# Side-chain swaps in a minibinder against a VOC domain-containing protein

The target was a VOC domain-containing protein from Rhodospirillales.

Target sequence: MMRIGFLPSDFNPMILMLGEAEDCRALGGVLRQFARDGRDVALRDLGFCRAAGVDMVLTAAPGPAGVHPSGDHRFIWRVPPDLAAQFADRLDDLAEPGRVAGSEALDCDTADGIAVKVSRGEYTDDFLRAD

Starting minibinder sequence: MRRERLLELLREFRRNPSPDALQKILEASGMKVSKRAVKKFEKILRSDNRKAIERARKEVIKAVIIHAPSLFQ

All structures and binding effects here are computed estimates that await experimental confirmation.

## V38F and K40Y

In the binder's helix 3, V38 grazed target F11 and K40 grazed target D10. With V38F and K40Y installed, the binder was predicted to be far inferior to the starting design. No reliable pose emerged, perhaps because one or both aromatic rings crowded the interface edge.

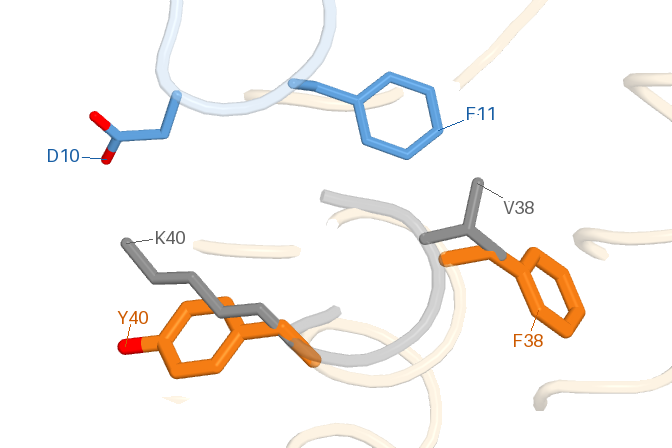
V38F and K40Y beside target D10 and F11, with old side chains gray, new ones orange and target residues blue. The close-ups each come from a single predicted structure, whose polar contacts are dashed; the text counts only contacts that most of the models share.

## R36I and F41I

Binder R36 formed a salt bridge with target D112, while F41, also in helix 3, rested against target D10 and F11. The change to R36I and F41I sharply decreased predicted affinity. The complex could not be modelled with confidence; losing the charge pair, the broad aromatic surface or both may have been responsible.

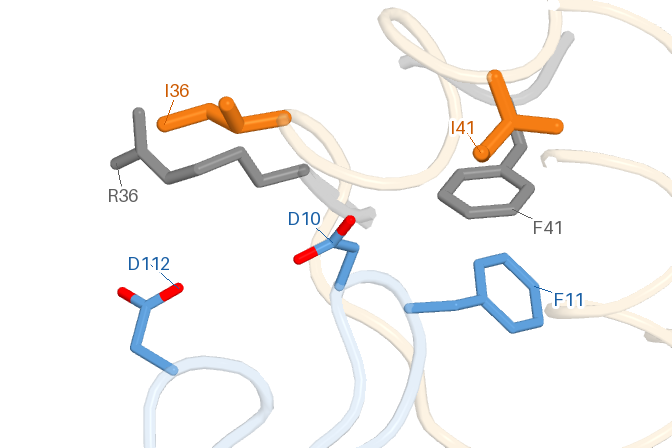
R36I and F41I with target D10, F11 and D112.

## E59Q

E59, in the binder's helix 4, hydrogen-bonded to target S9. In the presence of E59Q, modelled binding appeared diminished. The glutamine instead packed against and hydrogen-bonded to target D10, suggesting that a neutral amide suited this site less well than a carboxylate.

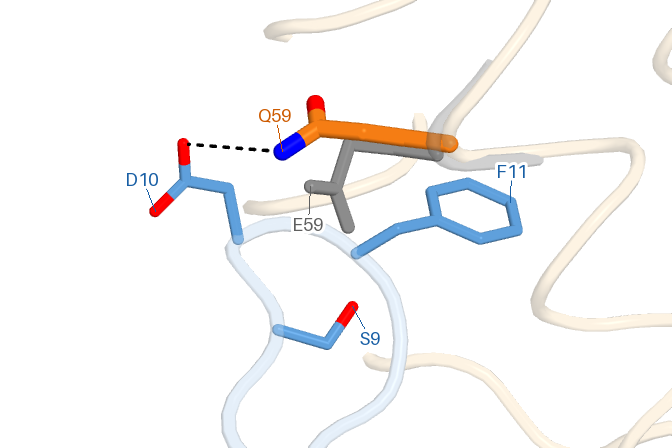
E59Q with target S9, D10 and F11.

## S34P and K35R

Binder loop residue S34 brushed target A111 and D112, and K35, at the start of helix 3, had no lasting contact. The S34P/K35R variant was predicted to bind more tightly and became the running best.

P34 packed against target P13 and D112, while R35 lay against target A111 and formed a backbone-to-backbone hydrogen bond with it. Binder R36 gained a backbone hydrogen bond to D112, although E59 lost its bond to target S9. Proline may have stiffened the loop in a useful shape, but neither swap was tested alone.

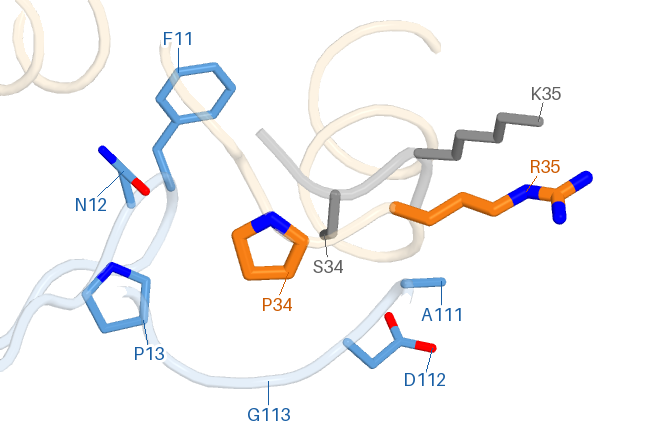
S34P and K35R with target F11, N12, P13, A111, D112 and G113.

## N49D

N49 lay in a binder loop without steady target contact. The computed effect of N49D was essentially neutral, and the swap was not kept. The aspartate also made no contact, so its charge probably mattered little.

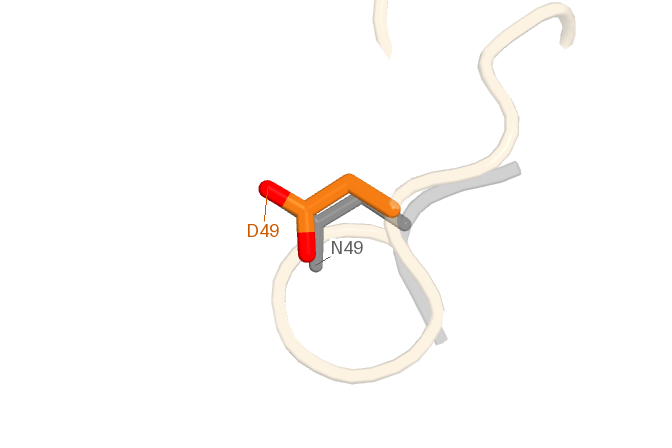
N49D, with no target residue close enough to draw.

## L26Q and E59R

L26, in binder helix 2, packed against target F11, while E59 now only skimmed target S9 and D10. Following L26Q and E59R, predicted binding was greatly reduced. No dependable pose was found. A polar amide beside the F11 ring or the charge reversal at position 59 could each have contributed.

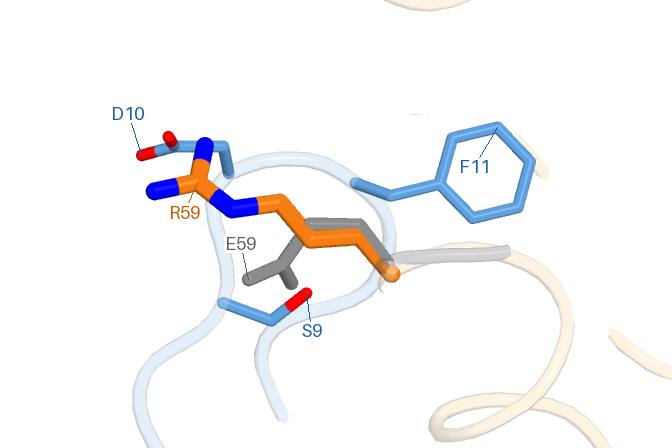
E59R, laid onto the earlier design's pose, with target S9, D10 and F11.

## A37N

A37, in binder helix 3, sat against target F11. With A37N installed, the binder was predicted to be superior, and it became the running best. The asparagine preserved that packing and added hydrogen bonds to the backbone of target D10 and F11. Its short amide was apparently well placed to reach main-chain groups with which alanine's methyl could not bond.

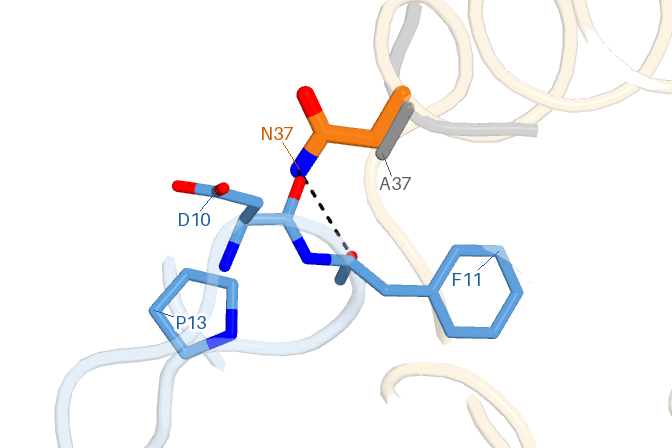
A37N with target D10, F11 and P13.

## V33M and H67L

Binder loop residue V33 contacted target F11 and N12, and H67 in helix 4 made a backbone hydrogen bond to target K117. Together, V33M and H67L greatly decreased computed affinity. The variant had no trustworthy pose. Methionine may have been too long, or leucine a poor replacement for the polar histidine.

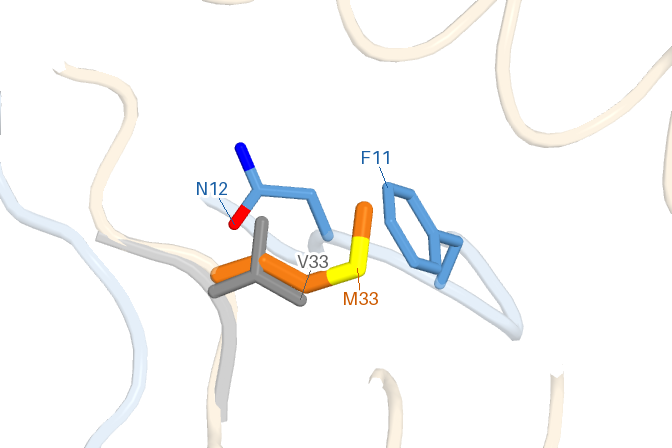
V33M, laid onto the earlier design's pose, with target F11 and N12.

## K43R

K43, in binder helix 3, had no persistent target contact. In the presence of K43R, predicted binding appeared largely unaffected, and lysine was retained. Arginine preserved the charge and likewise found no partner on the target.

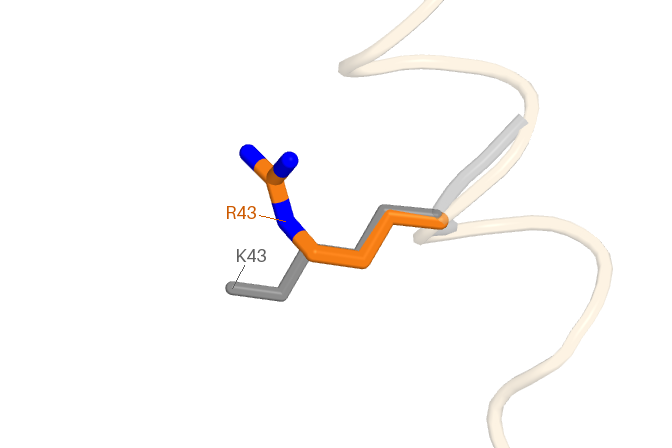
K43R, with no target residue near enough to show.

## R36Q and I66R

Binder R36 engaged target D112 through packing, hydrogen bonds and a salt bridge. I66, in helix 4, packed against target M14 and made a backbone hydrogen bond to target Y123. The R36Q/I66R variant was predicted to bind more tightly than the running best and replaced it.

Q36 kept only a faint contact with D112. R66 retained the Y123 bond, packed against target L7 and hydrogen-bonded to the backbone of target P8, while binder E59 regained its bond to target S9. Arginine's long stem and polar tip plausibly suited a site offering both hydrophobic surface and accessible backbone.

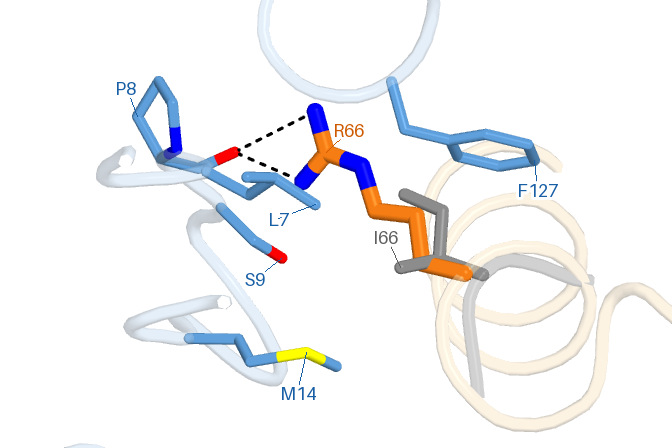
I66R with target L7, P8, S9, M14 and F127.

## V38I and R66I

Binder V38 lightly touched target F11, and R66 contacted target L7, P8 and Y123. The computed effect of V38I with R66I was unfavorable for binding. I38 remained marginal, whereas I66 kept the L7 and Y123 contacts but lost the P8 bond. A salt bridge between binder K32 and target D109 also disappeared. Either polar loss may have contributed.

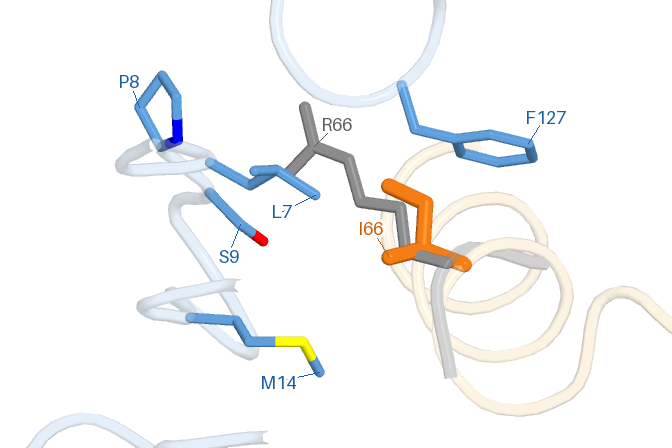
R66I with target L7, P8, S9, M14 and F127.

## V33I and A63L

Binder V33 lay against target F11 and N12, and A63 in helix 4 also packed against F11. Following V33I and A63L, modelled binding was severely reduced.

Both new side chains contacted N12 rather than F11. Binder L22 and L26 also lost F11, and the salt bridge from binder K32 to target D109 broke. New contacts from binder K32, E59 and R66 did not compensate. The added bulk probably displaced F11 from its pocket in the binder.

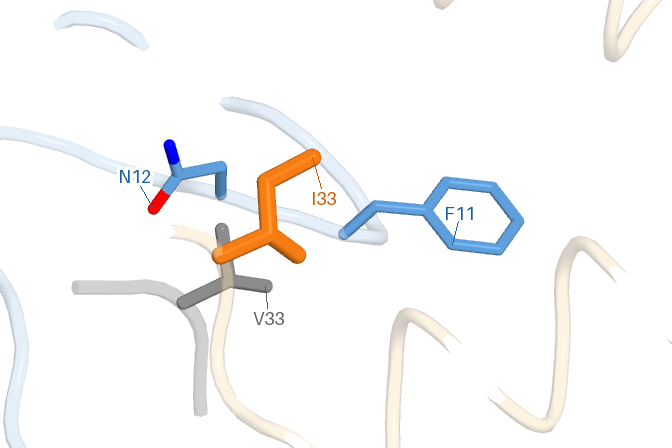
V33I with target F11 and N12.

## Q36R and K51E

Binder Q36 grazed target D112, and K51 in helix 4 had no steady contact. With Q36R and K51E installed, the binder was predicted to be roughly equivalent, and the running best stood.

R36 recovered its packing, backbone hydrogen bond and salt bridge with D112, and binder R35 gained a backbone bond there. E51 found no partner, and the bridge from binder K32 to target D109 was lost. One salt bridge may simply have been traded for another.

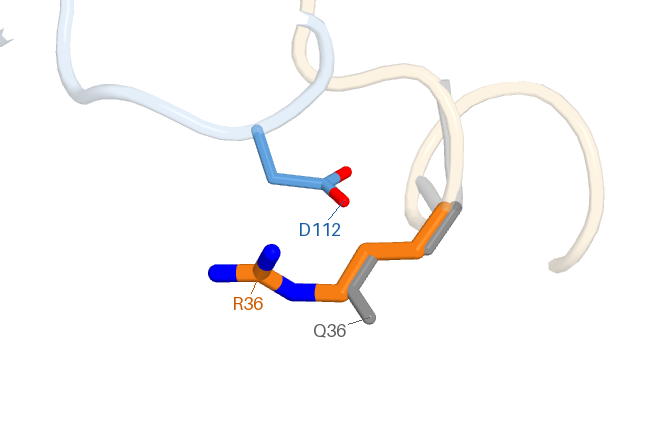
Q36R with target D112.

## Q36E and P69Y

Binder Q36 lay at the fringe of target D112, while P69, in the loop after helix 4, packed against target Y123 and F127. The Q36E/P69Y change markedly decreased predicted affinity.

E36 made no steady contact, and Y69 kept proline's partners. Binder R66 gained a bond to the target L7 backbone, but E59 lost target S9 and A63 lost target F11. Repulsion between E36 and D112, or the bulkier, less constrained residue at 69, may have shifted the binder.

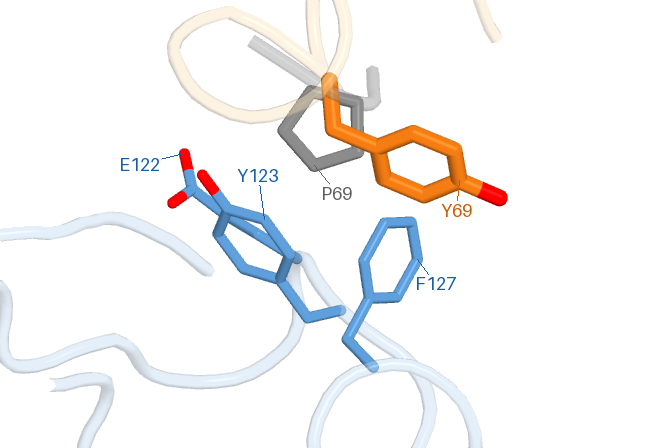
P69Y with target E122, Y123 and F127.

## Q36V and F41Y

Binder Q36 only brushed target D112, and F41 packed against target D10 and F11. In the presence of Q36V and F41Y, computed binding appeared about the same, and neither swap was kept. The contacts were unchanged, suggesting that position 41 could accept a hydroxyl on its ring and that position 36 needed no charge.

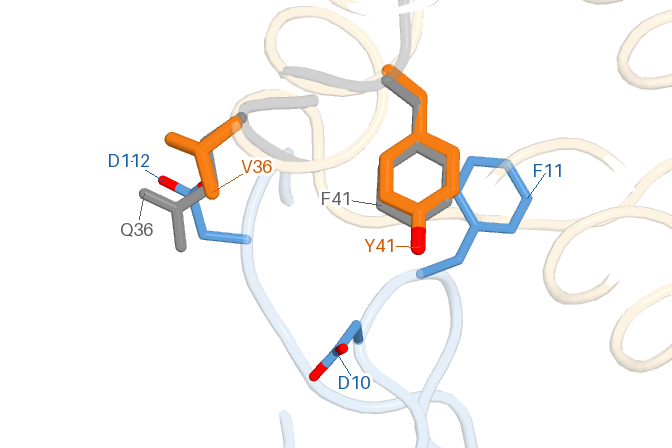
Q36V and F41Y with target D10, F11 and D112.

## R66I

Binder R66 packed against target L7 and hydrogen-bonded to target P8 and Y123. The R66I variant was predicted to bind less tightly than the running best. Isoleucine kept the Y123 bond and touched target L7, M14 and F127, but the P8 bond vanished and binder P69 lost F127. This isolated reversal supported arginine as the source of the earlier R36Q/I66R gain, probably through its reach to the P8 backbone.

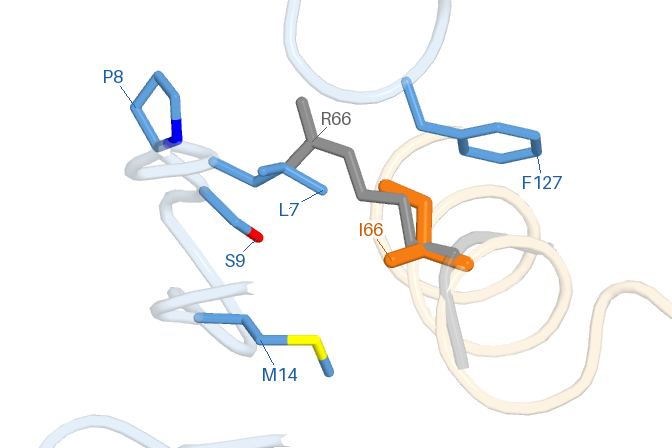
R66I with target L7, P8, S9, M14 and F127.

## What the target wants from a binder

The best design carried S34P, K35R, R36Q, A37N and I66R, and was predicted to bind far better than the starting design, with a confidently modelled interface.

Final sequence: MRRERLLELLREFRRNPSPDALQKILEASGMKVPRQNVKKFEKILRSDNRKAIERARKEVIKAVIRHAPSLFQ

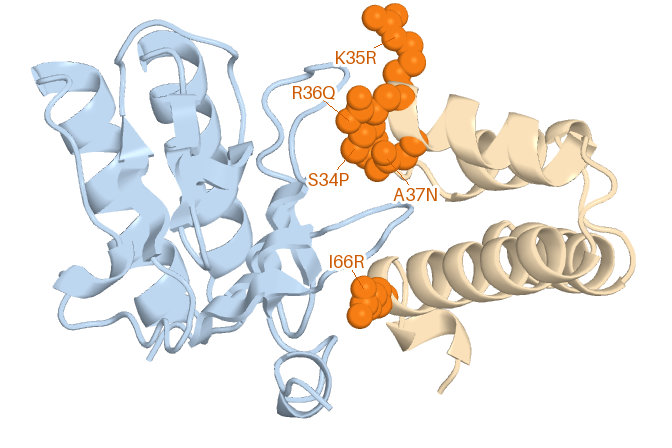
The final complex, with the target pale blue, the binder pale orange and side chains differing from the start as orange spheres.

The predictions favored a close-fitting hydrophobic pocket around target F11, built from binder L22, L26, V33, F41, V60 and A63. Position 41 accepted either phenylalanine or tyrosine. They also favored bonds to the target's backbone, from asparagine at binder position 37 to F11 and from arginine at 66 to P8. The binder's P34/R35 pair suited the target loop at A111 and D112, and glutamate was preferred to glutamine at 59, near target S9.

Binder K32, H67 and P69 completed the interface, meeting target D109, K117 and the Y123/F127 pair, respectively. Position 36 tolerated arginine, glutamine or valine, and the swaps at non-contacting positions 43, 49 and 51 offered no evident gain.

The predictions argued against isoleucine at 66. From paired swaps, and so less certainly, they also discouraged extra bulk at binder positions 33 and 63, aromatic rings at 38, 40 and 69, a polar residue at 26, arginine at 59, isoleucine at 41, leucine at 67 and an acid at 36, beside target D112.